Substitutions in a nanobody designed against a MarR family regulator

The target is a transcriptional regulator of the MarR family. Its binding site combines a largely polar helical surface with a more hydrophobic patch formed by strands and a proline-containing loop.

Target sequence: MNDSTLCPRFEKGMKFFSQRWTALIIYQLFSGSQRFCTLESSLPVSGRLLSERLKELELEGIVERKVFPETPVRIEYSLTQKGFALEAIIRGIEEWSQEWIELEE

Starting nanobody (VHH) sequence: EVQLVESGGGLVKPGGSLRLSCAASGFAFSDSDNFWFRQAPGKEREFVSAILYDDSTQYADSVKGRFTISRDNAKNSLYLQMNSLRAEDTAVYYCVTLAFTNDGLFLYWGQGTLVTVSS

This is the structural model for those sequences.
């Protein structure tokens, strides 16, 4: 009998979501593709950390990075099918937070 | 400081070949996206080719099959092999890099190298 109640895949998923900004970046992309500068201005995150998180999300197949060779070059990020599978989960966290989390007065 | 220095331009007959080089410094070259753009006299700058940090490549339709982009991360160098050159390839060619600095992600341009395709 397996003593563990925690599936290795679930444990890995939870570790992924514990990284700061990961879920909030995904959340910002639910409305559609976004430029890097738009994401940077939408979140209180440094450009370097944002780039690191986006690269990790790209490697995990959650985010797609498209380079449009305009003048100047335009970079856009959007969610893949795997990324959109997280929508119900992240919106559920949002709803739970709005009902149960109290902000400091 | 980011520096991009192009070389290898010159005069070549139609059907000929040239190899452009771009020496890069001042940033983590292997983590950057690299581009070639060109500007013909009286025209706007246009995209030629890209090699992204995952080594994927893109080409403008007008150069597909004739031009090959490559890079050497050990030498911090970007290359463009141009074969089967045509008069319409005459332009100033720019090395362009999307790279990080301490202040964020910025697009940097070299000074350009002139390619002239003429009989």
């Amino acid at each position: 009998m397996n003593d563990s109640t925690l599936c290795p895949r679930f444990e890995k998923g939870m570790k992924f979501f514990s990284q700061r900004w990961t879920a909030l970046i995904i959340y910002q992309l639910f409305s559609g593709s976004q430029r890097f500068c738009t994401l940077e201005s939408s979140l209180p995150v440094s450009g370097r950390l944002l780039s690191e998180r986006l690269k990790e999300l790209e490697l995990e197949g959650i985010v797609e990075r498209k380079v449009f060779p305009e003048t100047p070059v335009r970079i856009e990020y959007s969610l893949t099918q795997k990324g959109f599978a997280l929508e119900a989960i992240i919106r559920g966290i949002e709803e739970w937070s709005q009902e149960w989390i109290e902000l400091e007065e | 400081e980011v520096q991009l220095v192009e070389s290898g331009g010159g005069l070549v007959k139609p059907g000929g070949s040239l190899r452009l080089s771009c020496a890069a410094s001042g940033f983590a070259f292997s983590d950057s996206d690299n581009f070639w753009f060109r500007q013909a006299p009286g025209k706007e700058r246009e995209f030629v080719s890209a090699i992204l940090y995952d080594d994927s490549t893109q080409y403008a339709d007008s150069v597909k099959g004739r031009f090959t982009i490559s890079r050497d991360n050990a030498k911090n160098s970007l290359y463009l092999q141009m074969n089967s050159l045509r008069a319409e390839d005459t332009a100033v060619y720019y090395c362009v890099t999307l790279a990080f600095t301490n202040d964020g992600l910025f697009l940097y341009w070299g000074q350009g190298t002139l390619v002239t395709v003429s009989s």

All structures and effects described here come from computation, and none from experiment. Residues are numbered sequentially along each chain, not by an antibody scheme. Each round modifies the incumbent, the best design so far, and is compared with it.

Initially, binder Phe35, Phe37, Phe47, Leu52, Leu98 and Leu107 cover the target's strands and loop from Val67 to Ile75. Binder Asp31 and Asp33 form salt bridges with target Lys55 and Arg65, respectively, and binder Tyr53 hydrogen-bonds to target Glu58. Phe100 and Leu105 of CDR3 rest on the helices.

Round 1. Substituting Thr101 to Asp in CDR3 leaves predicted binding about the same. Neither residue holds a steady contact with the target, so the added charge appears to find no partner. Binder Phe100 loses its packing on target Arg48, and the starting design remains the incumbent.

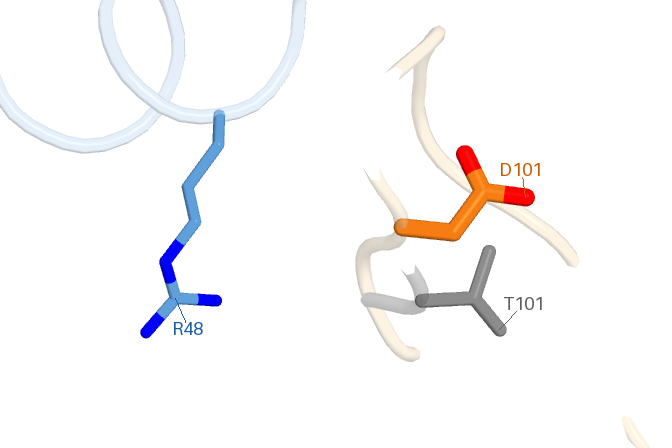
Thr101 to Asp is shown near target Arg48, with the old side chain gray, the new one orange and the target blue. Only one of the repeated predictions is pictured each time, with dashes for its possible hydrogen bonds; only those that persist from model to model count as bonds in the text.

Round 2. With Phe35 to Met in CDR1 and Leu52 to Phe in CDR2, the nanobody is predicted to bind worse. Both original residues lie against target Val67, and Phe35 also meets target Val73. The variant cannot be placed reliably. Since both replacements are hydrophobic, shape may matter here, but their effects cannot be separated.

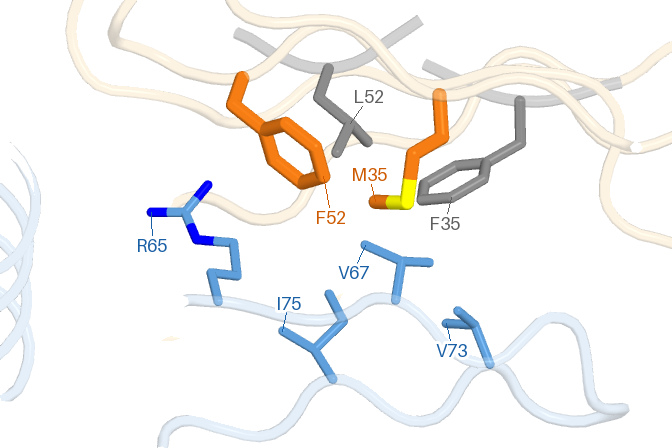
Phe35 to Met and Leu52 to Phe are shown with target Arg65, Val67, Val73 and Ile75.

Round 3. Tyr53 to Val in CDR2 gives a variant predicted to bind more weakly. The tyrosine hydrogen-bonds to target Glu58 and leans on target Arg65. No dependable binding geometry emerges, but valine lacks both the hydroxyl and the reach of the ring, which probably accounts for the loss.

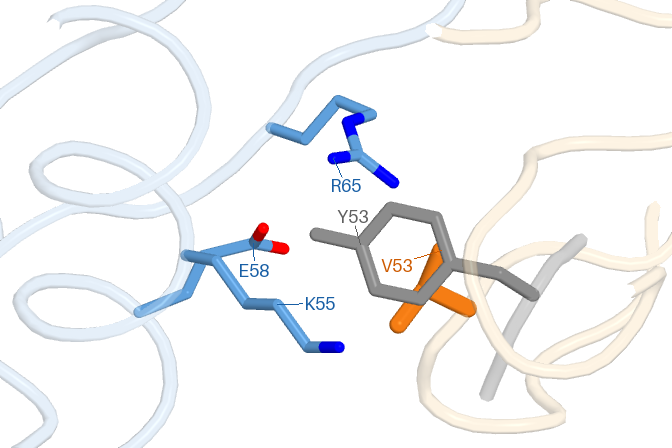
Tyr53 to Val is shown with target Lys55, Glu58 and Arg65.

Round 4. The CDR3 variant Leu98 to Lys is predicted to bind worse. Leucine makes a hydrophobic contact with target Ile75, whereas the variant's placement is uncertain. A plausible cause is the cost of removing water from a charged amine at a nonpolar patch.

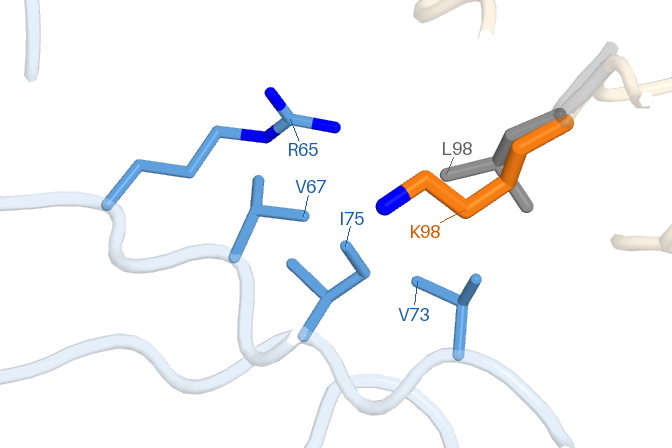
Leu98 to Lys is overlaid on the incumbent's pose, with target Arg65, Val67, Val73 and Ile75.

Round 5. Carrying Phe35 to Val alone, the nanobody is predicted to bind more weakly. The phenyl ring spans target Val67 and Val73, and valine is probably too short to do so, although the modelled complex is too uncertain to confirm this.

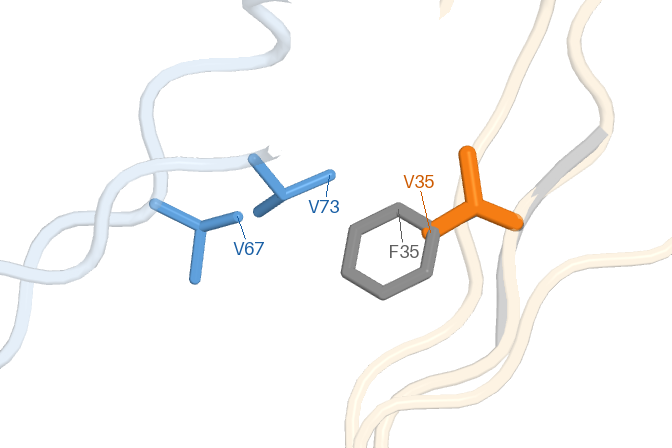
Phe35 to Val is overlaid on the incumbent's pose, with target Val67 and Val73.

Round 6. Leu107 to Glu in CDR3 yields a design predicted to bind better, which becomes the incumbent. Leucine simply rests on target Val73, while glutamate hydrogen-bonds to that residue's backbone and lies against target Pro72. Binder Leu98 gains contact with target Val73, and binder Phe100 loses it with target Arg48. Glutamate seems to suit this loop because its methylene groups can pack while its carboxylate accepts a backbone hydrogen bond.

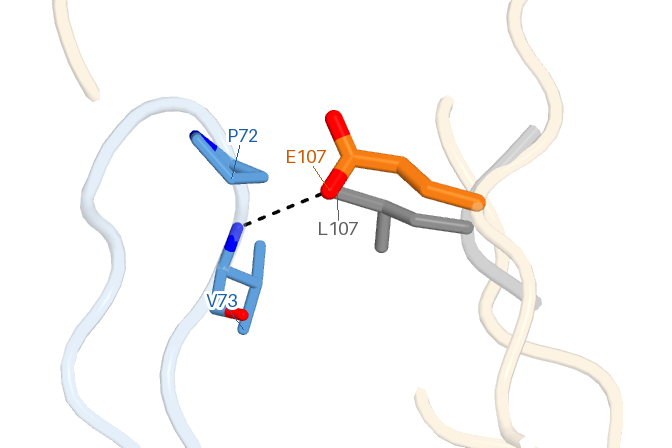
Leu107 to Glu is shown with target Pro72 and Val73.

Round 7. Combining Phe35 to Ala with Tyr53 to Asp gives a variant predicted to bind far worse. In the incumbent, Phe35 covers target Val67 and Val73, and Tyr53 packs against target Lys55, Glu58 and Arg65, hydrogen-bonding to the last two. The variant has no well-defined pose. Losing two rings probably strips away much of the packing, and the aspartate may repel target Glu58, but each substitution's share is unknown.

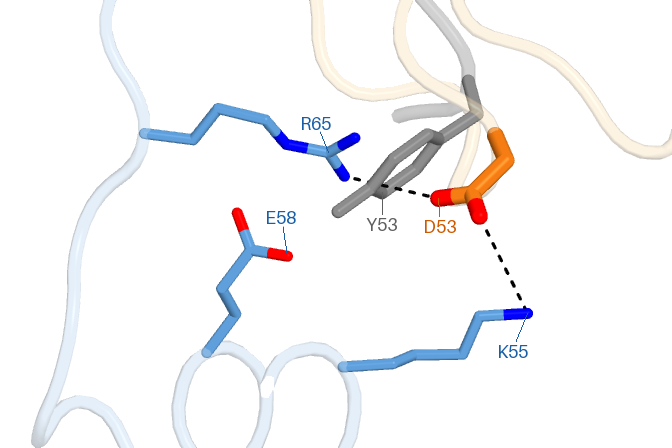
Tyr53 to Asp is shown with target Lys55, Glu58 and Arg65.

Round 8. With Gln58 to Met in CDR2 and Asn102 to Asp in CDR3, the nanobody is predicted to bind more tightly, and both are carried forward. The glutamine only grazes target Val67 and Pro69, whereas methionine settles on the proline. The asparagine brushes target Glu40 and Ser46 through Arg48, whereas aspartate sits against Ser46. New hydrogen bonds join the backbone of binder Asp31 to target Lys55, and the backbones of binder Thr101 and target Arg48. Nonpolar cover for the proline and a better-seated CDR3 could each contribute, so neither substitution can be credited alone.

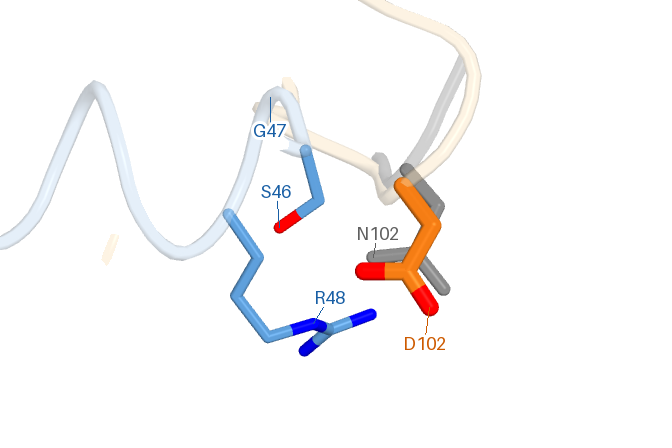
Asn102 to Asp is shown with target Ser46, Gly47 and Arg48.

Round 9. The CDR3 variant Phe100 to His is predicted to bind about as well as the incumbent and is not kept. Both rings contact target Phe36 and Ser51, suggesting that a smaller, more polar aromatic can serve here. The backbone hydrogen bond from binder Asp31 to target Lys55 disappears without evident cost.

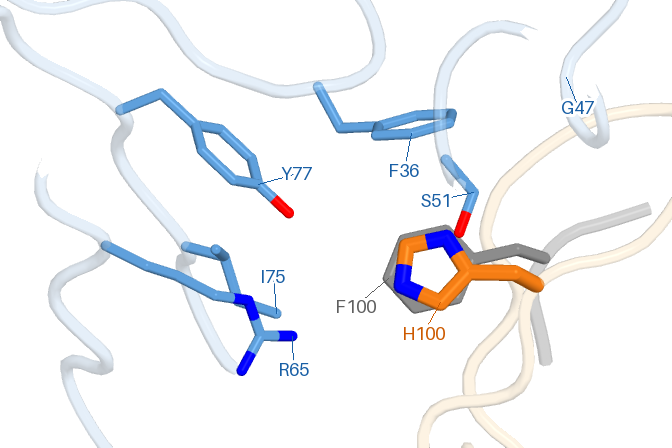
Phe100 to His is shown with target residues including Phe36, Gly47 and Ser51.

Round 10. Thr101 to Tyr and Glu107 to Val, both in CDR3, produce a design predicted to bind worse. The threonine's backbone hydrogen-bonds to those of target Gly47 and Arg48, which tyrosine only skims. Valine keeps neither of the glutamate's contacts with target Pro72 and Val73. Binder Asp102 gains a backbone hydrogen bond with target Gly47, while binder Tyr53 loses its bond to target Arg65. Either substitution could be responsible.

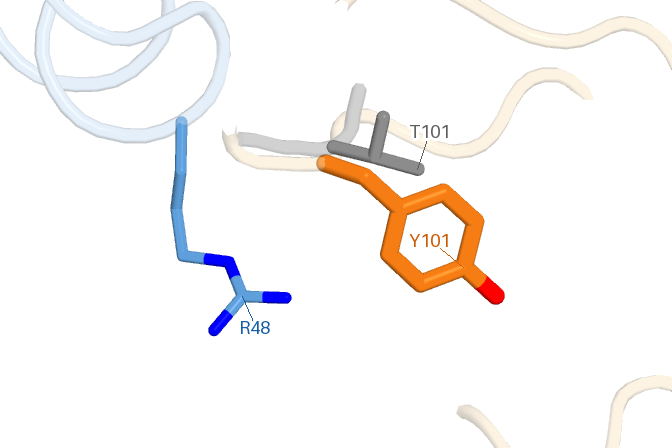
Thr101 to Tyr is shown with target Arg48.

Round 11. Asp103 to Gly in CDR3 makes no appreciable difference to predicted binding, and the incumbent stands. The aspartate has only marginal contact with target Glu40 and glycine has no steady contact, so in this design there seems little to lose.

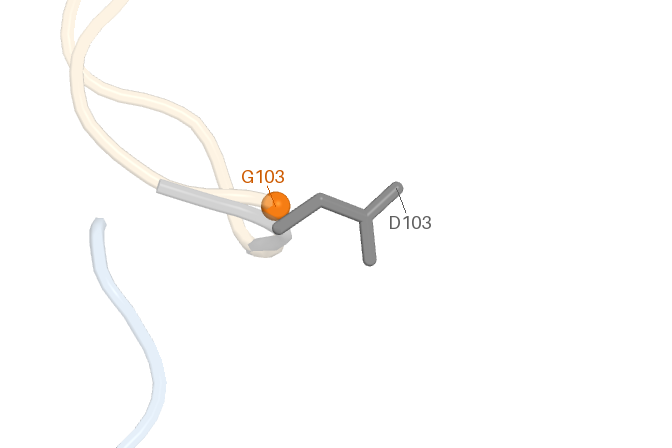
Asp103 to Gly is shown, with no target residue close enough to draw.

Round 12. On changing Leu52 to Trp, the nanobody is predicted to bind far more weakly. Leucine fits against target Val67, and no reliable arrangement is found with tryptophan. The bulky indole probably crowds a space shared with binder Phe35, which touches the same valine.

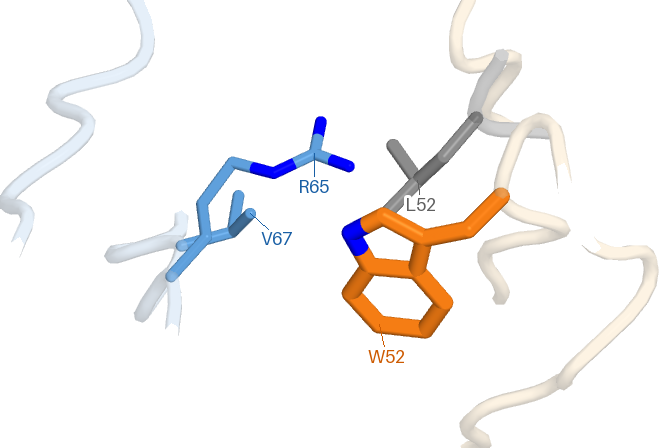
Leu52 to Trp is shown with target Arg65 and Val67.

Round 13. The CDR3 variant Gly104 to Arg is predicted to bind better and becomes the incumbent. The glycine backbone hydrogen-bonds to target Glu40, which arginine scarcely reaches despite its opposite charge. Elsewhere, binder Phe100 gains packing on target Gly47 and Arg48, and binder Asp103 on target Ser46. The backbone bonds of binder Asp31 to target Lys55 and binder Thr101 to target Arg48 are lost. The arginine's own contacts do not explain the gain, though replacing a flexible glycine may reseat the loop.

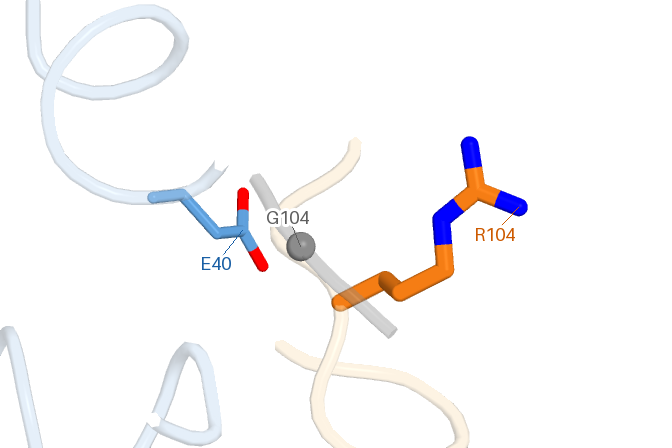
Gly104 to Arg is shown with target Glu40.

Round 14. Asp103 to Tyr gives a design predicted to bind more weakly. In this incumbent the aspartate lies against target Ser46 and Arg48, forms a salt bridge with the latter and shares a backbone hydrogen bond with target Gly47. Tyrosine makes only glancing contacts, and new packing of binder Met58 on target Val67 does not compensate. Position 103, dispensable in round 11, appears to matter once it engages the target's positive charge.

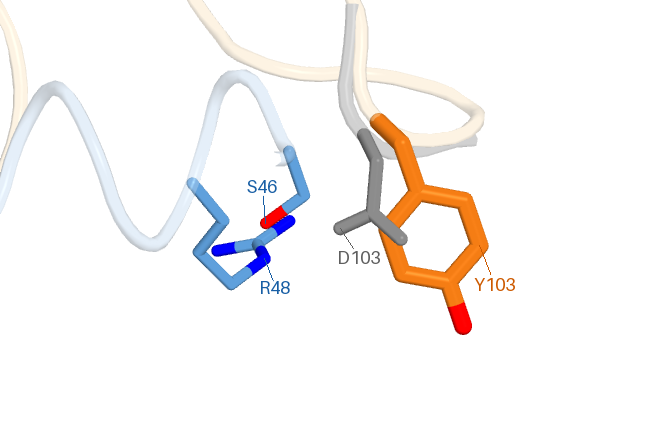
Asp103 to Tyr is shown with target Ser46 and Arg48.

Round 15. With Glu107 to Val alone, the nanobody is predicted to bind worse. Packing on target Pro72 and the hydrogen bond to the target Val73 backbone both vanish, and binder Phe37 loses contact with target Thr71. This substitution may therefore explain at least part of round 10. Like leucine, valine has no side-chain acceptor to offer the loop.

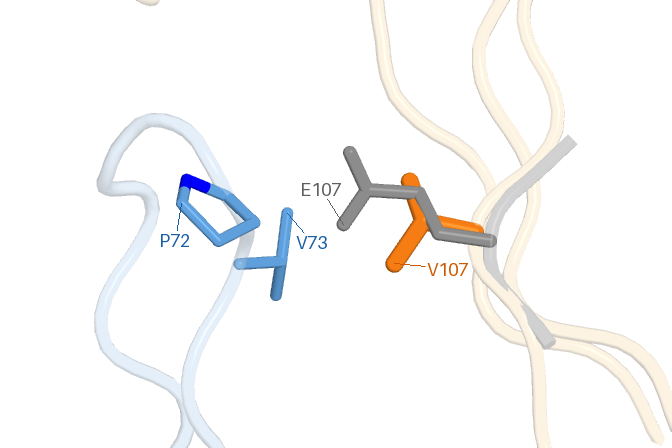
Glu107 to Val is shown with target Pro72 and Val73.

Round 16. Pairing Phe35 to Gly with Leu52 to Phe yields a variant predicted to bind far worse. Phe35 now spans target Val67, Pro69 and Val73, with Leu52 also on Val67, and the variant cannot be positioned with confidence. The drop exceeds that of round 2, which had methionine at 35. This is consistent with a need for bulk there, although the incumbents differ.

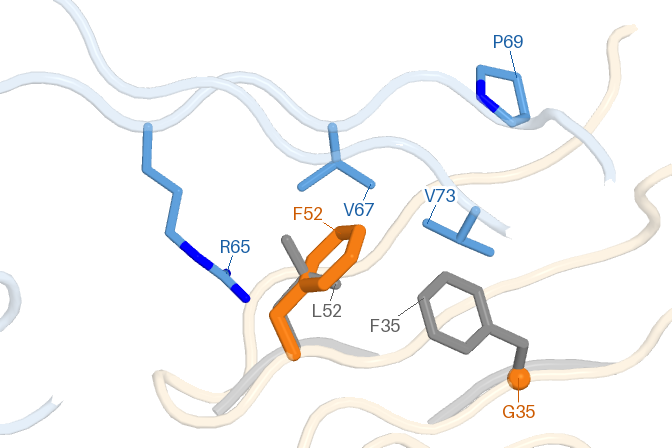
Phe35 to Gly and Leu52 to Phe are shown with target Arg65, Val67, Pro69 and Val73.

The best design overall is that of round 13, which is predicted to bind far better than the start. It carries Gln58 to Met, Asn102 to Asp, Gly104 to Arg and Leu107 to Glu.

Final nanobody sequence: EVQLVESGGGLVKPGGSLRLSCAASGFAFSDSDNFWFRQAPGKEREFVSAILYDDSTMYADSVKGRFTISRDNAKNSLYLQMNSLRAEDTAVYYCVTLAFTDDRLFEYWGQGTLVTVSS

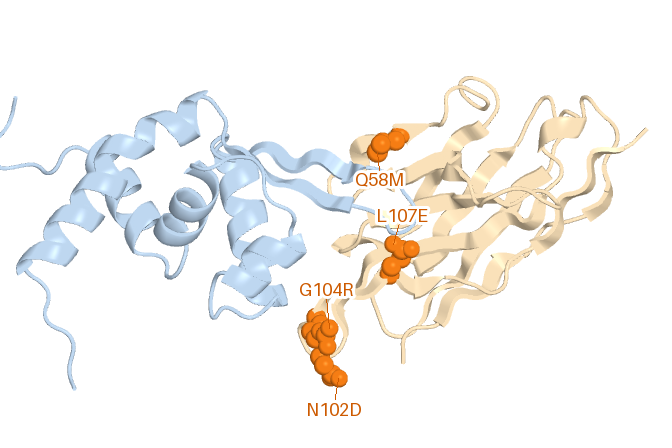
The whole final complex is shown with the target pale blue, the binder pale orange and the side chains that differ from the start as orange spheres.

Against the target's strands and loop, the predictions favor a closely fitted hydrophobic face on the binder: an aromatic ring at 35 and leucines at 52 and 98, supported by Phe37 and Phe47. Around it they favor polar groups with specific partners, namely Tyr53 for target Glu58, Glu107 for the target Val73 backbone and, with Arg104 present, Asp103 for target Arg48. Binder Asp33 pairs with target Arg65 and binder Leu105 rests on target Phe36, though neither is varied. Binder Met58 and Asp102 are favored as a pair, and position 100 accepts phenylalanine or histidine. The predictions disfavor small residues at 35 or 53, a bulky ring at 52, lysine at 98, tyrosine at 103 and purely aliphatic side chains at 107.